User: This site on a Bacteroidota arsenate reductase (glutaredoxin) mixes lysines, arginines and acids with an exposed proline and histidine. How does a 94-residue minibinder suit a surface that is so charged, yet offers rings to pack against?

The target is: MIRIYHNPHCKKSRAGLNYLQQSGHNFEVVEYLKKPLNAGQLKTLISKTGLGPKDLIRTQEDIFKTLYKGKDLTDDQWIEAIVAHPKLLKRPLIESDREAVYADPPEQADRILHTT

The starting binder is: RSIKELIELIEKEFEKNEELYEKYLMKFYAIEDQEGIEFFDDEDSDIDDEEFMIALKSIKGEIDSPKEEKIYKEFIKKYPKALKVLEVLKKLYQ

The two are predicted to dock like this:
């Protein structure tokens, strides 16, 4: 039911995972860099955050700076960018059936954990 | 559990048993708090599994191909703090 979109080599992502583990809820780990999300999965996940796809872009990535910086893309085009370059997606994201959050700081997950 | 054991378990399970690989990887990164080490902080970029496995080979002194050396040098350029971290890990590996 609960999923964490996780990169184990990322300190922020590990902090979110540790917080979720301490909560006692059951959850699945999704390593989206190894098993990339398709556009439909991304649309559903991002819509649950209440944010736009652009808000969930890691602007520090060289790929962003080279290909996307300064461009005025639509939401669908930003989703296509994440499909092409999964590293662009902010992590960790924590998802329930109804909502999702960018869990940095990890306490942002409380919005999911208090409603589930 | 020693860092040597964790590295050997990580290498054993890599691409063979994802659940065990991830379990041992999490224990490896837990060493950060125990030793006061900040591994591979990537707020600016992501490290991938290939880079991580090359870092483990560096800790063991087992980088010996031109391809591996190129990946290692690019990794160190991307994460300049890694040299000091790898020196600590090499001592702990013994």
């Amino acid at each position: 039911m609960i999923r964490i979109y996780h990169n184990p080599h990322c300190k922020k992502s590990r902090a979110g995972l540790n917080y979720l583990q301490q909560s006692g809820h059951n959850f699945e780990v999704v390593e989206y860099l190894k098993k990339p999300l398709n556009a439909g999965q991304l649309k559903t996940l991002i819509s649950k955050t209440g944010l736009g796809p652009k808000d969930l872009i890691r602007t520090q990535e060289d790929i962003f700076k080279t290909l996307y910086k300064g461009k005025d893309l639509t939401d669908d085009q930003w989703i296509e960018a994440i499909v092409a370059h999964p590293k662009l997606l902010k992590r960790p994201l924590i998802e329930s059936d109804r909502e999702a959050v960018y869990a940095d700081p990890p306490e942002q997950a409380d919005r999911i954990l208090h409603t589930t | 559990r020693s860092i040597k054991e964790l590295i050997e378990l990580i290498e054993k399970e890599f691409e063979k048993n994802e659940e065990l690989y991830e379990k041992y990887l999490m224990k490896f990164y837990a060493i950060e708090d125990q030793e006061g080490i900040e591994f591979f902080d990537d707020e600016d970029s992501d490290i991938d599994d290939e880079e991580f496995m090359i870092a483990l080979k560096s800790i063991k002194g087992e980088i010996d191909s031109p391809k591996e050396e190129k990946i290692y040098k690019e990794f160190i350029k991307k994460y300049p703090k890694a040299l000091k971290v790898l020196e600590v890990l090499k001592k702990l590996y013994q």

Expert: It has to balance charge pairing with close fit, since burying a charge without a partner is costly. All structures and binding outcomes here are computed, and none has been measured.

User: Round one changes binder glutamate 32 to tyrosine. Does predicted binding improve?

Expert: Yes, it improves, and this becomes the running best. Glu32's salt bridge to target Arg14 gives way to a glancing contact, but binder Asp33 takes over the bridge, and binder Tyr29 gains packing on target Pro8. The benefit may come through these neighbors.

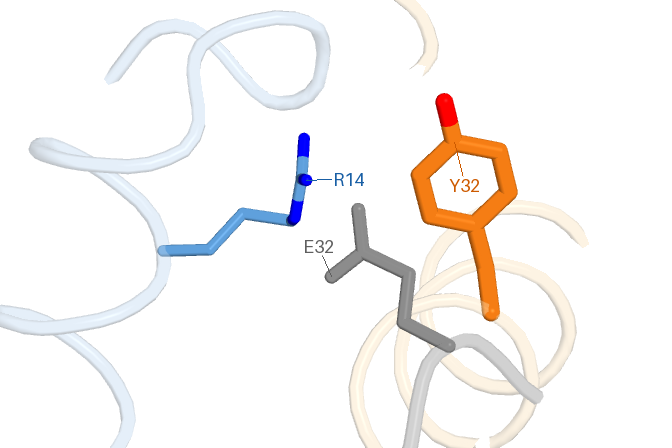
Glutamate 32 to tyrosine beside target Arg14, with the old side chain gray, the new one orange and target residues blue. Throughout, dashed lines are the polar contacts of just the one model drawn; a bond that most other predictions lack is treated as absent in the text.

User: What is the expected effect of glutamate 22 to phenylalanine with tyrosine 32 to phenylalanine?

Expert: They are expected to enhance binding, and both carry forward. Glu22 pairs with target Lys34 but sits near the like-charged Glu31. Phe22, in the binder's second helix, instead packs against target His6, Val29 and Glu31, while Phe32 makes no lasting contact. Relieving repulsion plausibly helps, though neither substitution is isolated.

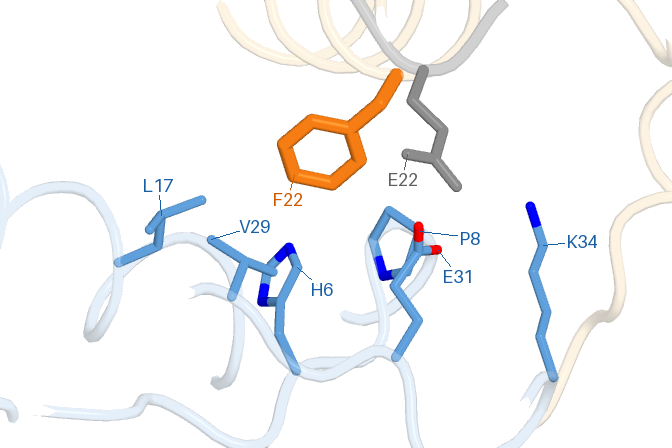
Glutamate 22 to phenylalanine near target His6, Val29, Glu31 and Lys34.

User: How would you classify isoleucine 47 to leucine with aspartate 49 to glutamate?

Expert: Neutral in the predictions, so neither is kept. Either loop residue at 47 rests on target His9. In the third helix, Glu49 preserves the hydrogen bond to His9 and trades a salt bridge with target Lys34 for packing on both.

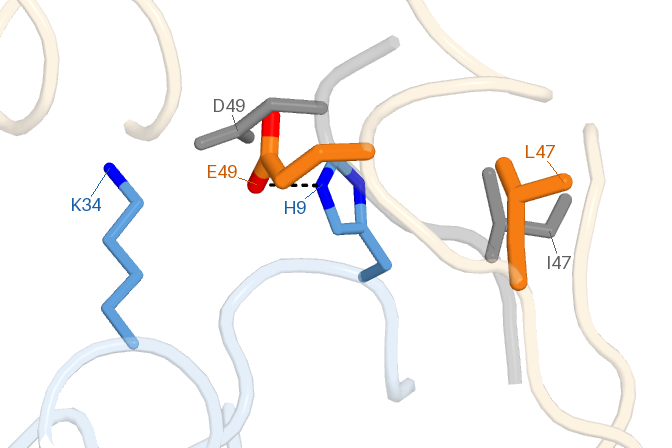
Isoleucine 47 to leucine and aspartate 49 to glutamate near target His9 and Lys34.

User: Does methionine 26 to histidine improve on the running best?

Expert: No, predicted binding is on a par, and methionine stays. Met26 lies against target Pro8 and Arg14. Histidine keeps Arg14, loses Pro8, touches Leu17 and hydrogen-bonds to Asn18, apparently an even exchange.

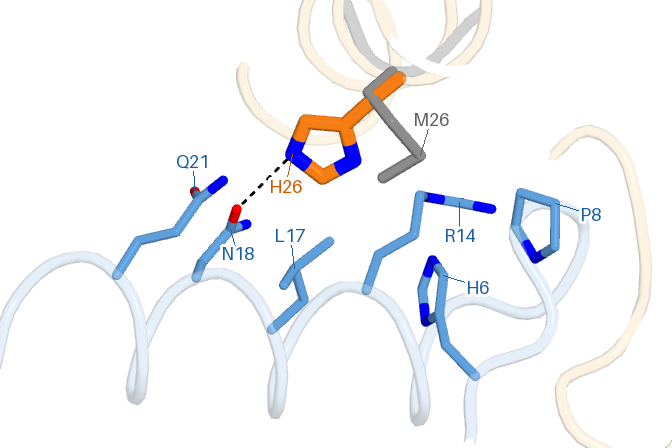
Methionine 26 to histidine near target Pro8, Arg14, Leu17 and Asn18.

User: What should I expect from phenylalanine 22 to leucine with aspartate 49 to glutamate?

Expert: Stronger predicted binding, making this the running best. Leu22 gives up target His6 and Val29 and packs on Pro8 and Glu31, while binder Met26 extends to target His6 and Leu17. Glu49 again bonds to target His9 and packs on it and Lys34. The smaller leucine may let the helix settle, but the credit belongs to the pair.

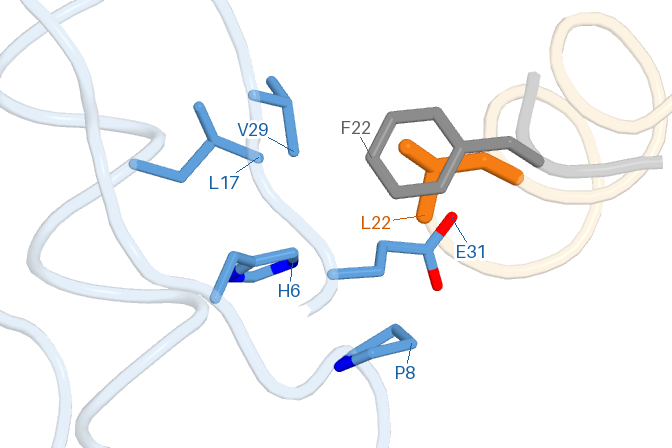
Phenylalanine 22 to leucine near target His6, Pro8, Val29 and Glu31.

User: Is aspartate 46 to arginine affinity-enhancing, affinity-reducing or neutral?

Expert: Strongly affinity-reducing in the model, and it is dropped. Asp46, in the binder's loop, hydrogen-bonds to target Asn7, pairs with Arg91 and packs on Leu33 and Lys87. The variant has no reliable placement. A long cation probably fits poorly among those basic residues, even with target Glu61 nearby.

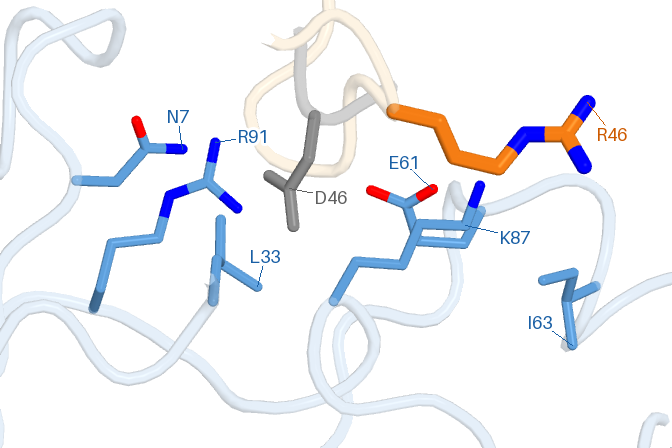
Aspartate 46 to arginine, overlaid on the earlier pose, near target Asn7, Glu61, Lys87 and Arg91.

User: Does aspartate 44 to tyrosine bind better?

Expert: No, predicted binding declines sharply, so aspartate stays. Asp44 makes a hydrogen bond involving backbone with target Arg58, and with tyrosine the complex cannot be modelled confidently. The ring may be too bulky for this stretch of loop.

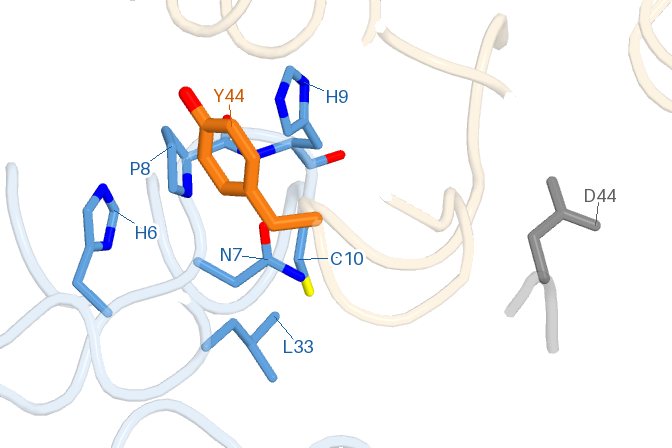
Aspartate 44 to tyrosine, overlaid on the earlier pose, near target Asn7, Pro8, His9 and Cys10.

User: What is the expected effect of glutamate 49 to tyrosine?

Expert: It is expected to diminish binding greatly and is discarded. Tyrosine still touches target Lys34, but hydrogen-bonds to Glu31 and leaves His9. Both aspartate and glutamate bond to that histidine, which suggests the link matters.

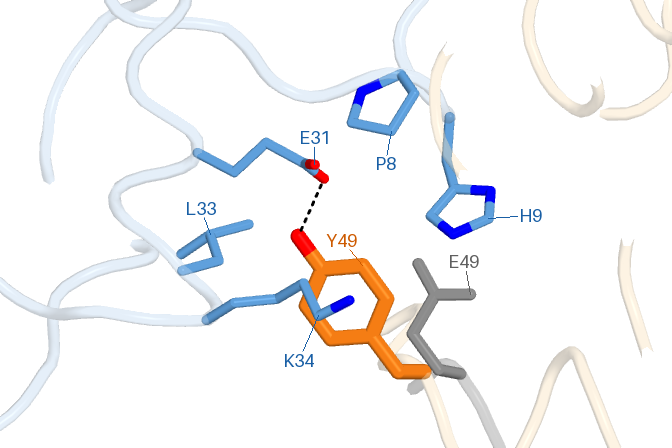
Glutamate 49 to tyrosine near target His9, Glu31 and Lys34.

User: How does serine 45 to glutamate classify?

Expert: As affinity-enhancing by prediction, and it becomes the running best. Ser45 only grazes target Glu61, whereas Glu45 packs against Glu61 and Asp62 despite their shared charge. Binder Asp46 also gains a salt bridge to target Arg58 and backbone hydrogen bonds with Glu61 and Lys87. A better-seated loop may outweigh the repulsion.

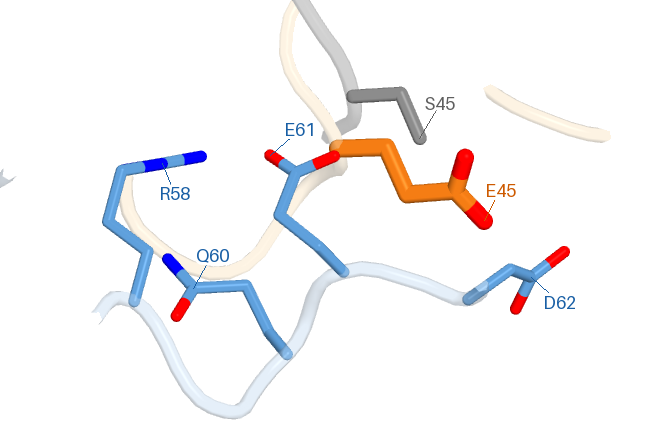
Serine 45 to glutamate near target Arg58, Gln60, Glu61 and Asp62.

User: Does leucine 25 to isoleucine with glutamate 43 to aspartate improve binding?

Expert: No, it declines in the model, and both are dropped. Ile25 covers target Pro8 and His9 as leucine does. Glu43 only brushes target Gln60, while Asp43 makes backbone-to-backbone bonds with Lys11 and Lys12. However, binder Glu38, Phe40 and Asp42 lose their packing on target Lys11, His9 and Lys12 respectively, which may cost more.

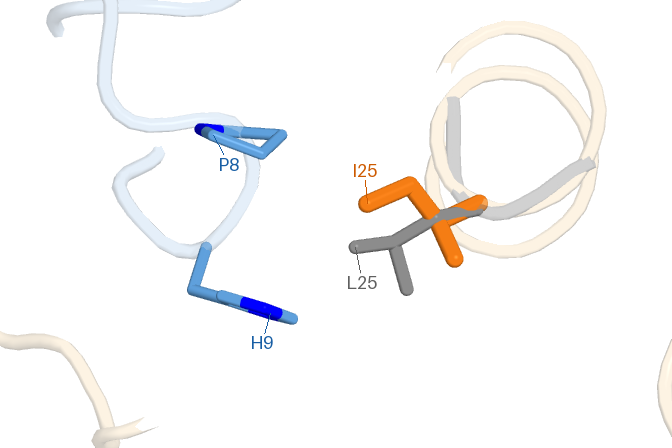
Leucine 25 to isoleucine beside target Pro8 and His9.

User: What should I expect from leucine 25 to tyrosine with methionine 26 to isoleucine?

Expert: Much weaker predicted binding, so neither is kept. Leu25 and Met26 together cover target His6, Pro8, His9, Arg14 and Leu17, and the variant finds no dependable pose. A larger ring or a stiffer, branched chain could spoil that fit, but their effects cannot be separated.

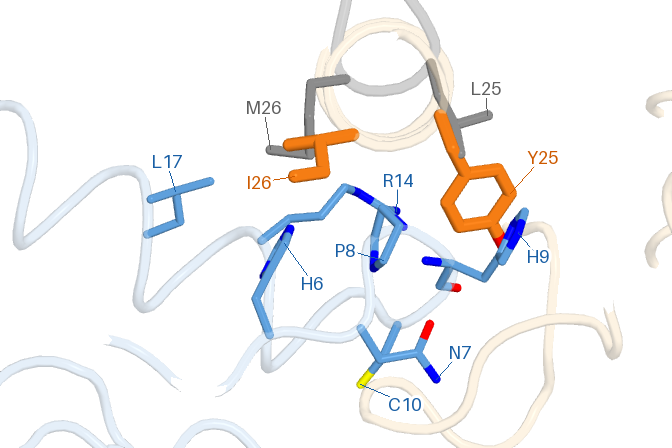
Leucine 25 to tyrosine and methionine 26 to isoleucine, overlaid on the earlier pose, near target Pro8, His9, Arg14 and Leu17.

User: How would you classify isoleucine 47 to leucine alone?

Expert: Affinity-reducing in the predictions, so isoleucine stays. Leucine still meets target His9, but binder Glu38, Phe40 and Asp42 again lose their packing. Isoleucine's branching may help shape the loop.

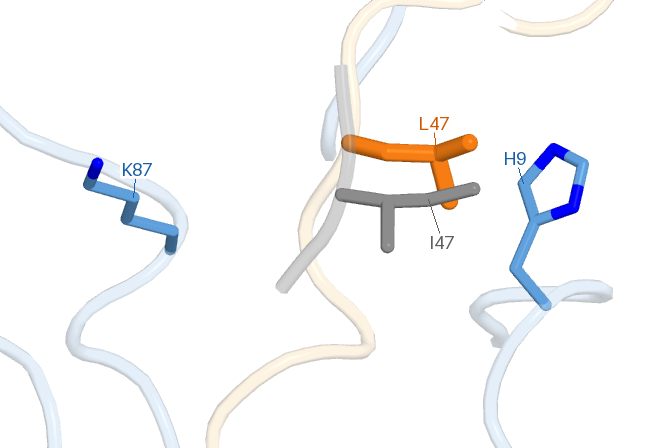
Isoleucine 47 to leucine near target His9 and Lys87.

User: Does glutamine 34 to lysine with glutamate 43 to aspartate beat the running best?

Expert: No, computed binding is about level, and neither carries forward. Binder position 34 has no stable contact either way. Asp43 exchanges a light touch on target Gln60 for backbone bonds with Lys11 and Lys12, without a net gain for the pair.

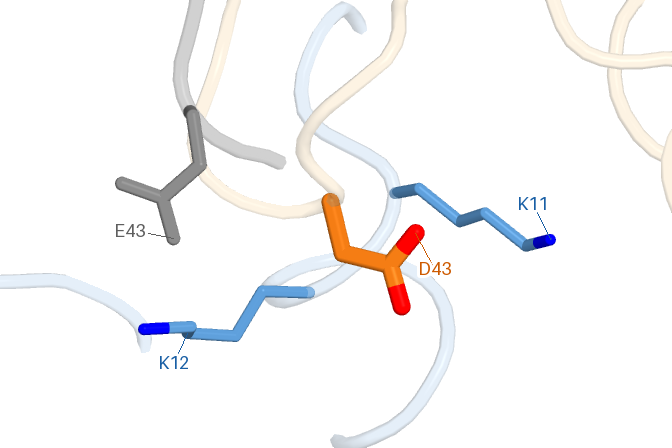
Glutamate 43 to aspartate near target Lys11 and Lys12, with the old binder overlaid on the new pose.

User: What is the expected effect of glutamate 43 to aspartate with lysine 67 to glutamate?

Expert: They are expected to diminish binding and are set aside. Position 67, in the fourth helix, stays off the target, and Asp43 merely skims target Arg58 and Gln60. Binder Glu38 loses its packing on target Lys11, and binder Asp42 its backbone bond with Gln60, suggesting a looser loop.

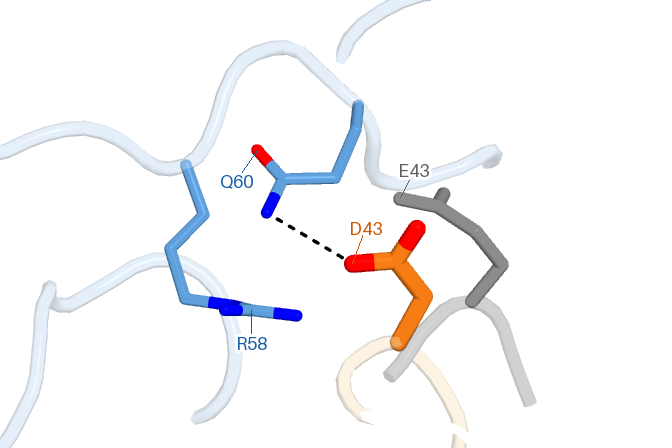
Glutamate 43 to aspartate near target Arg58 and Gln60, with the old binder overlaid on the new pose.

User: How does glutamate 43 to aspartate with isoleucine 47 to leucine classify?

Expert: As affinity-reducing in the model, so the running best stands. Asp43 reaches target Lys11 and Lys12, but Leu47 now hardly meets His9, and binder Phe40 loses that histidine too. The decline is consistent with leucine's showing on its own.

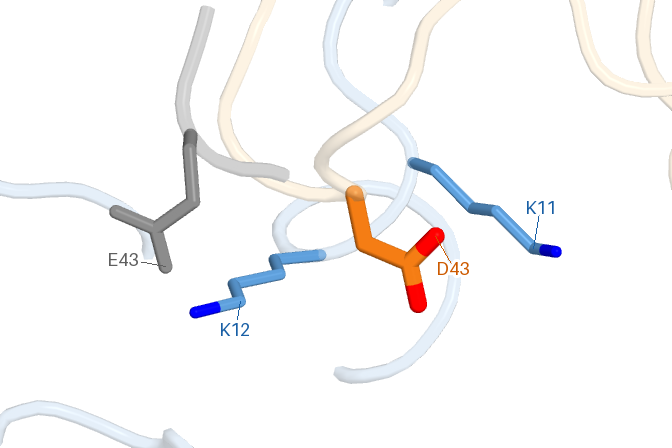
Glutamate 43 to aspartate near target Lys11 and Lys12, with the old binder overlaid on the new pose.

User: Does proline 66 to glutamate improve binding?

Expert: No, predicted binding falls, and proline stays. Neither residue engages the target from the fourth helix, so direct contacts do not explain this. Binder Phe40 and Asp42 do lose contacts, perhaps indirectly.

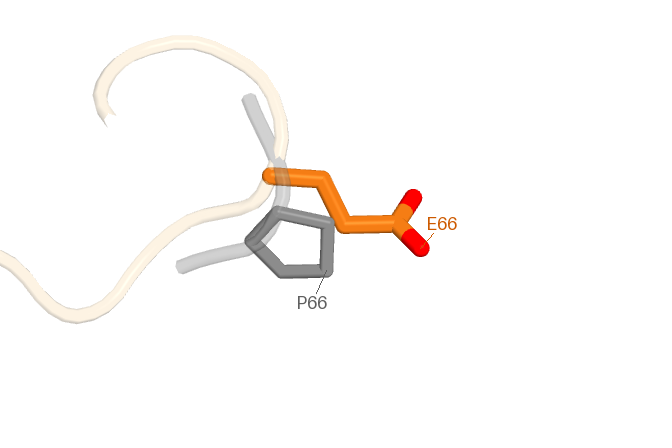
Proline 66 to glutamate, with no target residue close enough to draw.

User: What should I expect from phenylalanine 32 to leucine with glutamate 43 to aspartate?

Expert: A large predicted loss, so both are dropped. Neither residue at 32 holds a target contact, and Asp43 only grazes target Arg58 and Gln60, while binder Glu38 and Asp42 lose contacts. That hardly explains the size of the drop. Phe32 might support the binder's own fold, but this pair cannot establish it.

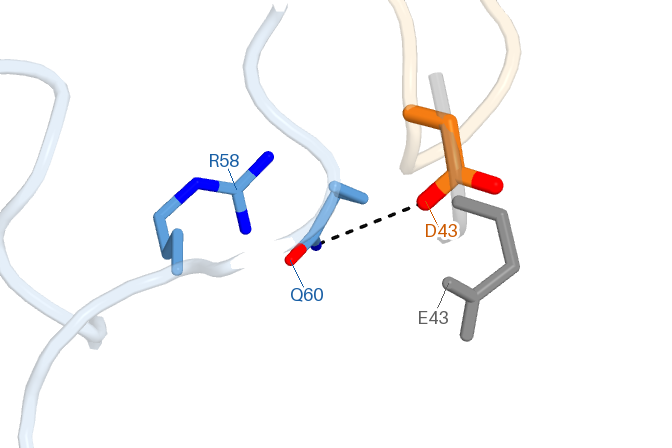
Glutamate 43 to aspartate near target Arg58 and Gln60.

User: Which design is best overall, and what does this target want?

Expert: The round nine design, with Leu22, Phe32, Glu45 and Glu49. It has a confidently modelled interface and is predicted to bind far better than the start.

Its sequence is: RSIKELIELIEKEFEKNEELYLKYLMKFYAIFDQEGIEFFDDEDEDIDEEEFMIALKSIKGEIDSPKEEKIYKEFIKKYPKALKVLEVLKKLYQ

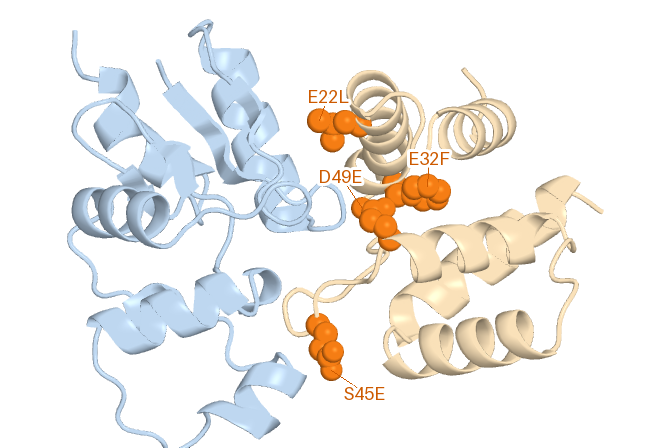
The whole final complex, with the target pale blue, the binder pale orange and side chains that differ from the start as orange spheres.

The predictions favor a largely nonpolar cover over target Pro8 and His9, supplied by binder Leu22, Leu25, Met26, Tyr29, Phe40, Ile47 and Phe52, with Tyr29 and Glu49 hydrogen-bonding to the histidine. Around it they favor acids facing the target's bases: binder Asp33 with Arg14, Glu38 with Lys11, Asp42 with Lys12, and Asp46 with Arg58 and Arg91. Glutamate suits binder position 45 despite its acidic neighbors.

They disfavor arginine at binder position 46, tyrosine at 44 or 49, leucine at 47, and tyrosine at 25 combined with isoleucine at 26. Aspartate at 43 brings no gain in any pairing tried. Binder Pro66, and possibly Phe32, appear worth keeping even without direct contact.